Target, a bacterial gamma-butyrobetaine hydroxylase-like N-terminal domain-containing protein: MASPSSWQPLGEFLVVVWDDGHESYYPLEELRRACPCAGCSGEPDLFGRLSVGPKPQYLPASFQIRSINPIGNYALQPTWMDNHSYGIWTFERLRAICPCQECRSS

Starting antibody Fv: VH: EVQLVQSGAEVKKPGSSVKVSCKASGGTFRDLGISWVRQAPGQGLEWMGGIIIFVDTTNYAQKFQGRVTITADESTSTAYMELSSLRSEDTAVYYCARLHDVTGKYPPSWGQGTLVTVSS VL: NFMLTQPHSVSESPGKTVTISCTRSSGNIKKYFVYWYQQRPGSAPTTVIYRNKKRPSGVPDRFSGSIDSSSNSASLTISGLKTEDEADYYCQSRGNDIFTRVFGGGTKLTVL

Folding the sequences together gives this model.
């Protein structure tokens, strides 16, 4: 399984370069709306706990990345300009949602 | 499948500027990364810089930083390269090329080249 | 920064096989797709291999590309060599950022 060799917000995209040579261009709004954290996804966490409350409210800052931290050798954690930082994006999930034609057709 | 057609040959004096156009057809222009590559007589291919259209971001080879400007116009599907402060050493064929593999679908494609001659 | 090193020239007889190498000076070559371009005199380059080993439509299957991680090199192999294959061949790879492209110095192939 390929791993990112670099990641960088550019314009309205997060650009991820993979160590197999592939390049992924994630529209930031789509990435934020697909955030895998319990609050954004609506899925129970490990202990069966659901996120209770109103749906997320998005601002322009919600679609801008402040920073991205690697988590071990397996994930990236973005912090958005609205201070949302709860999404842990495994490399497997990032690659699976790559919007390019090659990844979509496989 | 992406085709690139460049503007015609130019003869320029030292100290002037040249602007070469590169019109793209096929594919979606916004998805393209266009590079500019030059080839002096008898020499190899030299990357000058490029633009990735949908991020509206350019980068230039260090050698050309400060003299080259690369732009794109989405309404006409045309990329441009402008080289200023021309010298005789800038005599070359200038190619635009889609070298960036944004979609993974298409192999790189090259324009036909534009000869720029700089002479006094 | 890095360089892609190619032999200046190679030659071989019709019907034989030739291999043109492209060695990356730093960074792991398998992390960056390698492309191969053919350029006949007076003409623009054309793509014969992209993404290490893929052939564009219309390129004969006697053209193949490979990567050797142990030597940090890519290779273009042309089997069944024809006189029409006589040209300059360039390898190209991506730089450390998504914009930069680096070309090898080129290899003149002579078919004797």
């Amino acid at each position: 399984m390929a791993s990112p060799s670099s990641w960088q917000p550019l314009g309205e995209f997060l650009v991820v370069v993979w160590d197999d040579g592939h390049e992924s261009y994630y529209p930031l709004e789509e990435l934020r709306r697909a955030c895998p954290c319990a609050g954004c996804s609506g899925e129970p966490d490990l202990f069966g706990r659901l996120s209770v409350g109103p749906k997320p409210q998005y601002l322009p800052a919600s679609f801008q990345i402040r920073s991205i931290n690697p988590i071990g050798n397996y994930a990236l954690q973005p912090t958005w300009m609205d201070n949302h930082s709860y999404g842990i994006w495994t490399f497997e999930r990032l690659r699976a949602i790559c919007p390019c034609q090659e990844c979509r057709s496989s | 499948e992406v085709q690139l057609v460049q503007s015609g040959a130019e003869v320029k004096k030292p100290g002037s500027s040249v602007k070469v156009s590169c019109k793209a057809s096929g594919g979606t222009f916004r998805d393209l990364g266009i590079s500019w590559v030059r080839q002096a007589p008898g020499q190899g291919l030299e990357w000058m810089g490029g633009i990735i259209i949908f991020v509206d971001t350019t980068n230039y080879a260090q050698k050309f930083q400060g003299r080259v400007t690369i732009t794109a116009d989405e309404s006409t599907s045309t990329a441009y390269m402008e080289l200023s402060s021309l010298r005789s050493e800038d005599t070359a064929v200038y190619y635009c090329a889609r070298l960036h593999d944004v979609t993974g679908k298409y192999p790189p494609s090259w324009g036909q080249g534009t000869l720029v001659t700089v002479s006094s | 920064n890095f360089m892609l090193t190619q032999p200046h020239s190679v030659s071989e007889s019709p019907g034989k096989t030739v291999t043109i190498s492209c060695t990356r000076s730093s960074g792991n070559i398998k992390k960056y797709f390698v492309y191969w371009y053919q350029q006949r005199p007076g003409s623009a380059p054309t793509t014969v291999i992209y993404r290490n080993k893929k052939r564009p439509s219309g390129v004969p299957d006697r053209f193949s590309g490979s990567i050797d991680s142990s030597s940090n090199s890519a290779s273009l192999t042309i089997s069944g060599l024809k006189t029409e294959d006589e040209a300059d061949y360039y390898c190209q790879s991506r730089g450390n950022d998504i914009f930069t492209r680096v070309f090898g110095g080129g290899t003149k192939l002579t078919v004797l």

The site centered on target strands bearing hydrophobic Leu10, Phe13, Val15, Val17 and Tyr25, beside a largely acidic stretch from Asp19 to Glu23 and a helix carrying Glu102. Initially, CDR-H2 and CDR-L3 covered the hydrophobic surface, while CDR-H3, CDR-L1 and CDR-L2 reached the polar part. Antibody residues are marked heavy or light, and numbering is sequential along each chain. All structures and binding effects described here were computed, not measured.

The first mutant combined heavy F54L, heavy H100P and light F33A, and predicted binding was stronger. Heavy Leu54 lay against target Phe13 and Tyr25, as phenylalanine had. Heavy Pro100 gave up hydrogen bonds to target Glu23 and Tyr25, and light Ala33 lost the packing against target Gly21 and His22. The antibody shifted, bringing heavy Ile52 onto target Tyr25, heavy Thr57 onto target Leu10, and the light Lys31 backbone into a hydrogen bond with target Ser5. This new seating may have outweighed the losses, but no single mutation could be credited. The mutant became the parent.

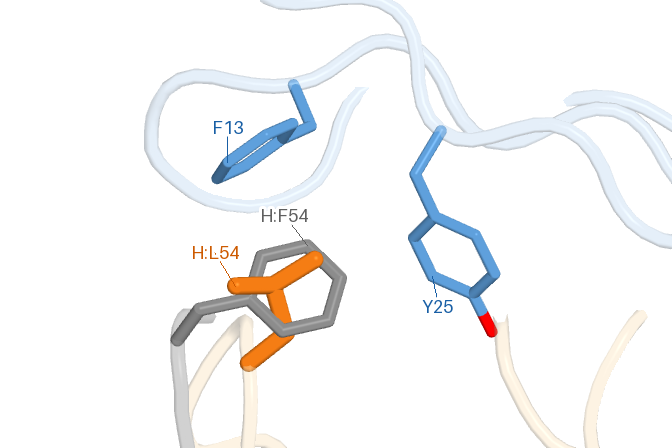
Heavy F54L beside target Phe13 and Tyr25, with the old side chain gray, the new one orange and target residues blue. Dashes in these pictures mark polar contacts in a single prediction; the discussion ignores those that don't recur across predictions.

Heavy V55I with heavy V102I left predicted binding about the same. Heavy residue 55 still touched target Leu10, Phe13 and Tyr25, and heavy residue 102 still met target Tyr25. The slightly larger side chains found no new partners, and the parent was kept.

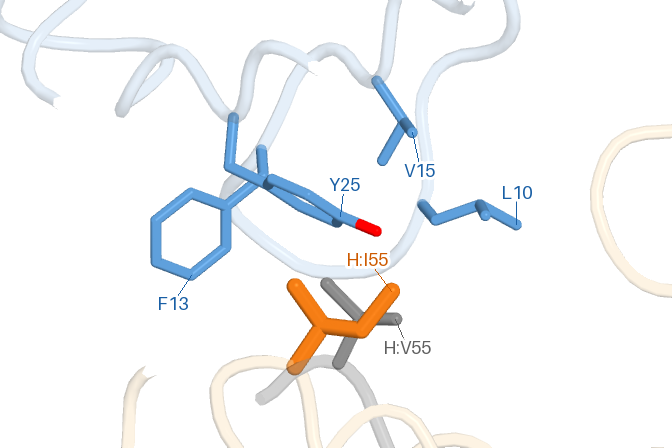
Heavy V55I with target Leu10, Phe13, Val15 and Tyr25.

Heavy L54E, heavy T57V and light I98T were together strongly disfavored by the calculation. No reliable complex emerged. In the parent, heavy Leu54 had covered target Phe13 and Tyr25, and light Ile98 had covered target Leu10, Val15 and Val17. A carboxylate and a hydroxyl probably suited these nonpolar surfaces poorly, though their effects were not separated.

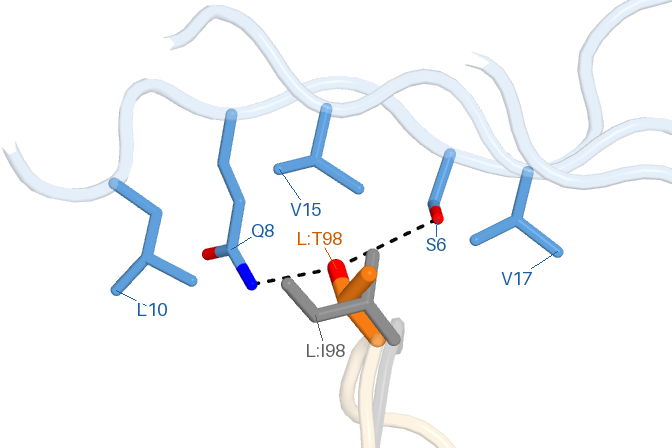
Light I98T near target Leu10, Val15 and Val17.

For heavy I52Y, heavy L54Y and light D97A, the predicted effect was large and negative. The antibody could not be placed with confidence. Both heavy positions had rested on target Tyr25, so two bulky phenols may have crowded that spot. Light Asp97 had only grazed target Ser6, but a contribution from its loss could not be excluded.

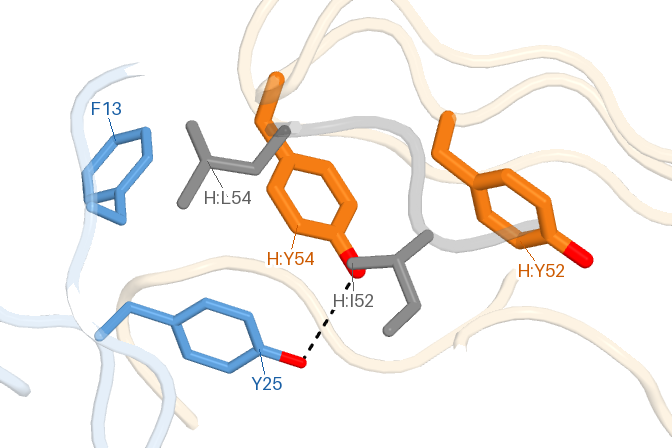
Heavy L54Y and I52Y beside target Phe13 and Tyr25.

The mutant carrying heavy T57A and heavy V102K was superior by the score and became the parent. Heavy Ala57 stayed on target Leu10, and heavy Lys102 stayed on target Tyr25, so the contacts did not explain the gain. Lysine can lay its methylene groups along a ring, and its charge might suit the acidic surroundings, but neither mutation was tested alone.

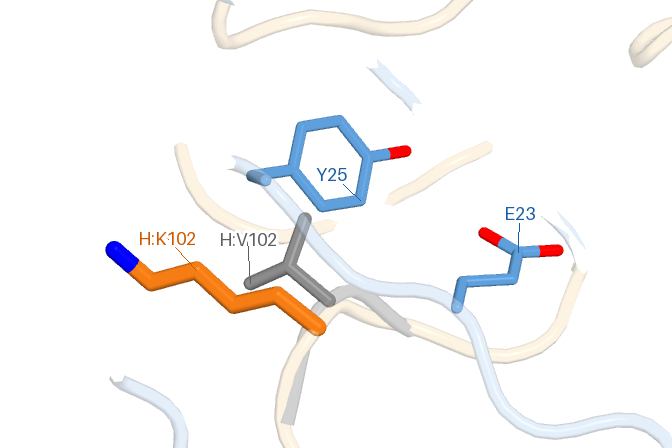
Heavy V102K with target Glu23 and Tyr25.

Light Y35W was predicted to weaken binding. The larger ring pressed against target Gly21, which tyrosine had only brushed, and other light residues gained packing on target His22 and Glu23. However, heavy Ala57 and light Phe99 both lost target Leu10. A closer fit on the polar side seemed to cost hydrophobic coverage.

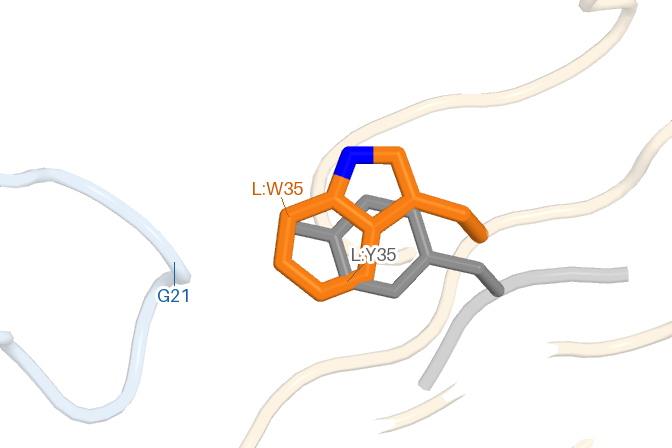
Light Y35W next to target Gly21.

Light R51E, in CDR-L2, was inferior to the parent by the score. Arginine had formed salt bridges with target Asp20 and Glu102 and a hydrogen bond to the Asp20 backbone, despite lying near target Arg95. Glutamate retained only the packing against target Asp20 and Gly21. Placing a negative charge among those carboxylates was the likely problem.

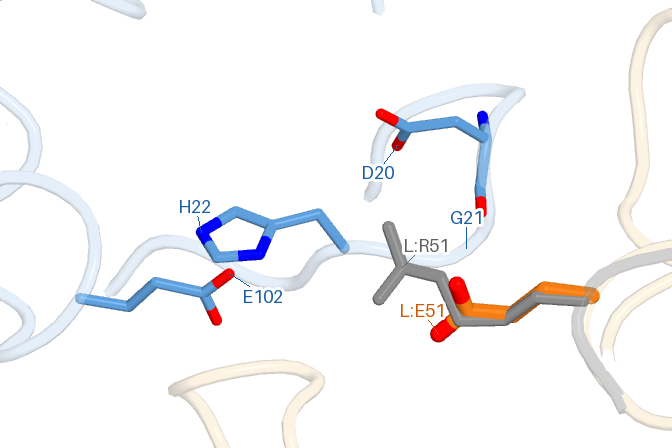
Light R51E among target Asp20, Gly21, His22 and Glu102.

With light D97S and light I98L in CDR-L3, predicted binding was weaker. Light Ser97 lost a marginal contact with target Ser6, while light Leu98 met target Leu10, Val15 and Val17 just as isoleucine had. Altered branching or loop shape may have mattered, but the contacts gave no clear cause.

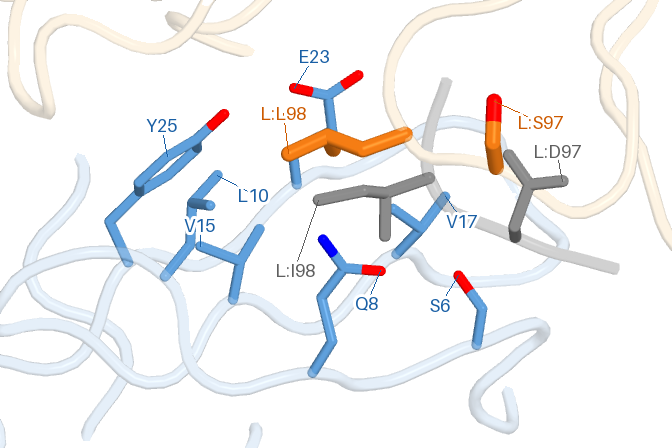
Light I98L and D97S near target Ser6, Leu10, Val15 and Val17.

The calculation disfavored light T100P. Neither residue made a lasting contact with the target, which suggested an indirect effect. Neighboring light Phe99 came away from target Leu10, although packing on target His22 and Glu23 increased elsewhere. Proline restricts the backbone and may have bent CDR-L3 away from the hydrophobic surface.

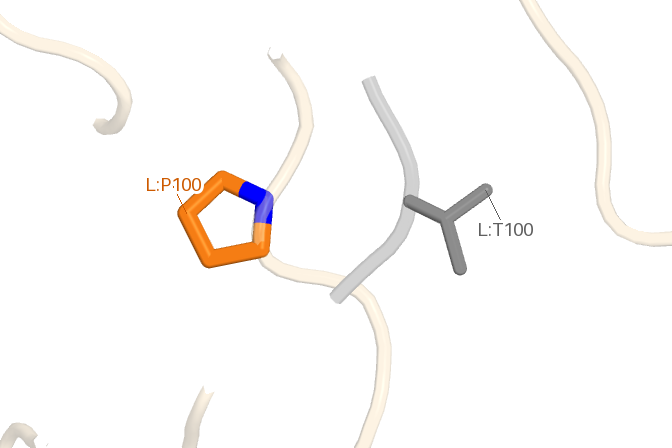
Light T100P, with the old binder laid onto the new pose and no target residue close enough to draw.

Heavy A57D, P100L and G104R were predicted to weaken binding greatly. There was no trustworthy pose to inspect. The mutations put a charge where heavy Ala57 had met target Leu10 and added bulk at CDR-H3 positions that had skimmed target Gly21, His22, Glu23 and Glu102. Either charge burial or crowding could have been responsible.

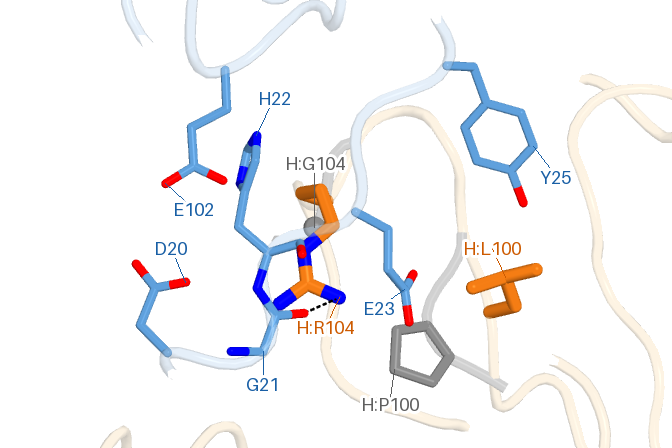
Heavy G104R and P100L near target Gly21, His22, Glu23 and Glu102.

Light R51Q was about neutral by the score, and the parent stayed. Glutamine kept the packing on target Asp20 and Gly21 without arginine's salt bridges or hydrogen bond. Those bonds therefore appeared to bring little net benefit, which supported charge repulsion as the reason for the glutamate result.

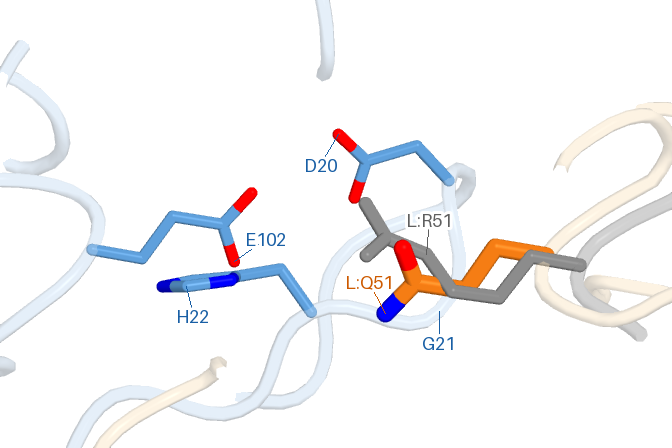
Light R51Q with target Asp20, Gly21, His22 and Glu102.

Heavy P100H, which restored the starting residue, had a positive predicted effect and was carried forward. Proline had scarcely reached target Glu23, whereas histidine lay against it and formed a hydrogen bond. The adjacent heavy Asp101 backbone also bonded to that glutamate. A polar side chain and a freer backbone probably both helped, suggesting that the first mutant had gained in spite of its proline.

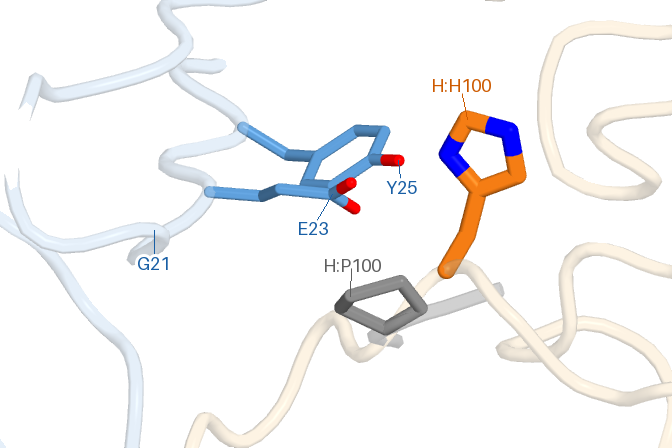
Heavy P100H beside target Gly21, Glu23 and Tyr25.

Heavy G104N was predicted to strengthen binding and gave the next parent. Glycine had made only glancing contacts. Asparagine settled against target His22 and Glu23, hydrogen bonding to His22 and to the Glu23 backbone, and the light Lys31 backbone bonded to target Ser5. These gains apparently outweighed losing the heavy His100 hydrogen bond to target Glu23 and the salt bridges from light Arg51 and Lys54 to target Glu102.

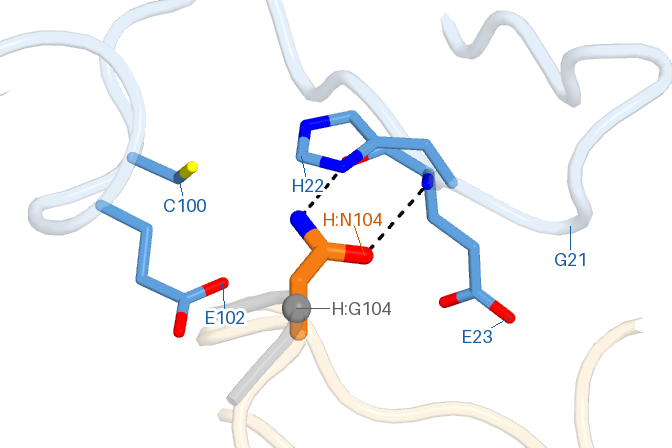
Heavy G104N near target His22, Glu23 and Glu102.

Predicted binding was weaker with heavy N104L. Leucine, similar in size but nonpolar, still touched target His22 yet could not make the amide's hydrogen bonds. Target Glu23 gained bonds to heavy His100 and light Arg101 while losing the one to the heavy Asp101 backbone. The comparison suggested that asparagine's polar group mattered beyond simply filling space.

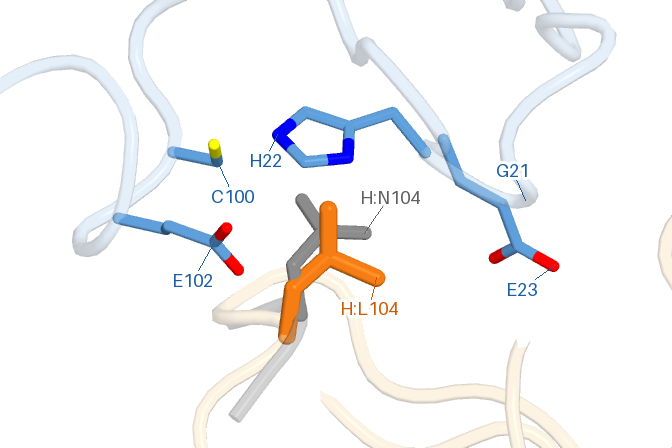
Heavy N104L near target His22, Glu23 and Glu102.

The combination of heavy V55F, heavy K102F and light Y32N was far inferior by the score. Heavy Phe55 extended its reach to target Val15 and Tyr25, and heavy Phe102 remained on Tyr25, but heavy Leu54 lost that ring. Light residues 31 and 32 no longer lay snugly against target Ser5, and the heavy Asp101 backbone lost its bond to target Glu23. Aromatic crowding, the lost charge or the loosened CDR-L1 could each have contributed.

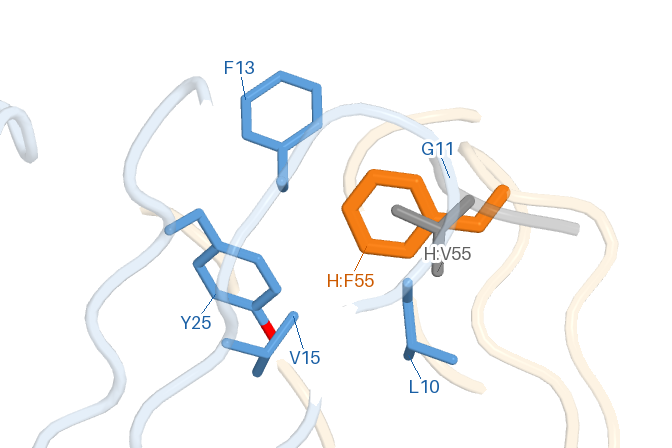
Heavy V55F among target Leu10, Phe13, Val15 and Tyr25.

Light D97H with light I98F had a negative predicted effect. The backbone hydrogen bond from light residue 97 to target Ser6 disappeared. Light Phe98 kept target Val15 and Val17 and added Leu10, but gave up isoleucine's contacts with target Ser6, Trp7 and Gln8. New contacts from heavy Thr103 to target Gln101 and Glu102 apparently did not make up for leaving that strand.

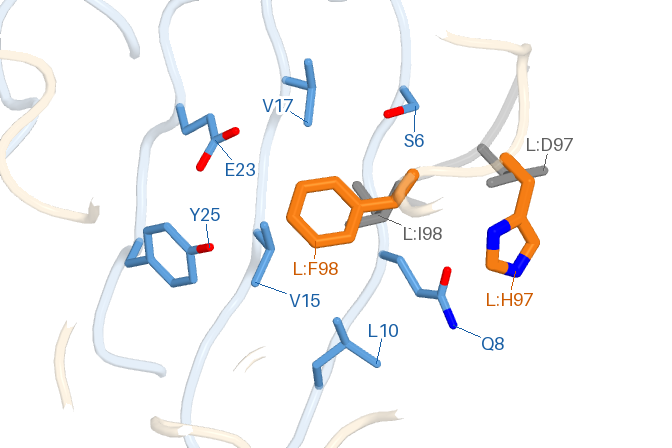
Light I98F and D97H with target Ser6, Gln8, Leu10, Val15 and Val17.

Light R51H made no appreciable difference to predicted binding and was not retained. Histidine stayed against target Asp20 and Gly21, exchanging arginine's bonds to Asp20 for a hydrogen bond to the Gly21 backbone. As with glutamine, a salt bridge here seemed dispensable.

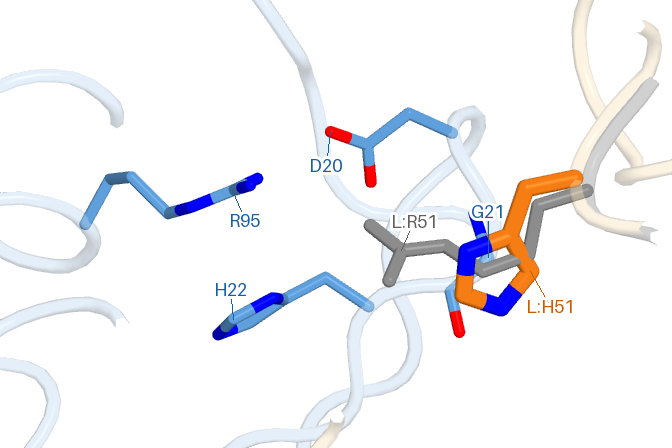
Light R51H beside target Asp20, Gly21, His22 and Arg95.

The best design overall was the parent established by heavy G104N. It differed from the start by heavy F54L, T57A, V102K and G104N and light F33A. Its predicted binding was far stronger than that of the start, and its interface was modelled with confidence.

Final Fv: VH: EVQLVQSGAEVKKPGSSVKVSCKASGGTFRDLGISWVRQAPGQGLEWMGGIIILVDATNYAQKFQGRVTITADESTSTAYMELSSLRSEDTAVYYCARLHDKTNKYPPSWGQGTLVTVSS VL: NFMLTQPHSVSESPGKTVTISCTRSSGNIKKYAVYWYQQRPGSAPTTVIYRNKKRPSGVPDRFSGSIDSSSNSASLTISGLKTEDEADYYCQSRGNDIFTRVFGGGTKLTVL

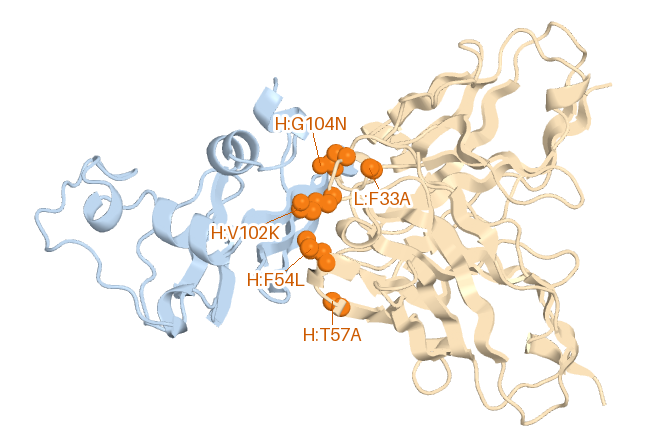
The whole final complex, with the target pale blue, the binder pale orange and side chains that differ from the start as orange spheres.

Against this target, the predictions favored compact nonpolar side chains at heavy Ile52, Leu54, Val55 and Ala57, covering target Leu10, Phe13 and Tyr25, with heavy Lys102 also lying along Tyr25. Light Ile98 and Phe99 completed the cover over target Leu10, Val15 and Val17, while light Lys31, Tyr32 and Asp97 held the strand at target Ser5 and Ser6. At target His22 and Glu23, polar side chains capable of hydrogen bonding were preferred. Heavy His100 and Asn104 each had support from a single mutation, and light Arg94 supplied a salt bridge to target Glu23. Light position 51 accepted arginine, glutamine or histidine.

The predictions argued against glutamate at light 51, leucine at heavy 104, tryptophan at light 35, and proline at position 100 of either chain. With less certainty, because the mutations came in groups, they also disfavored acidic or bulky aromatic substitutions on the contact face of CDR-H2 and replacement of light Asp97 and Ile98.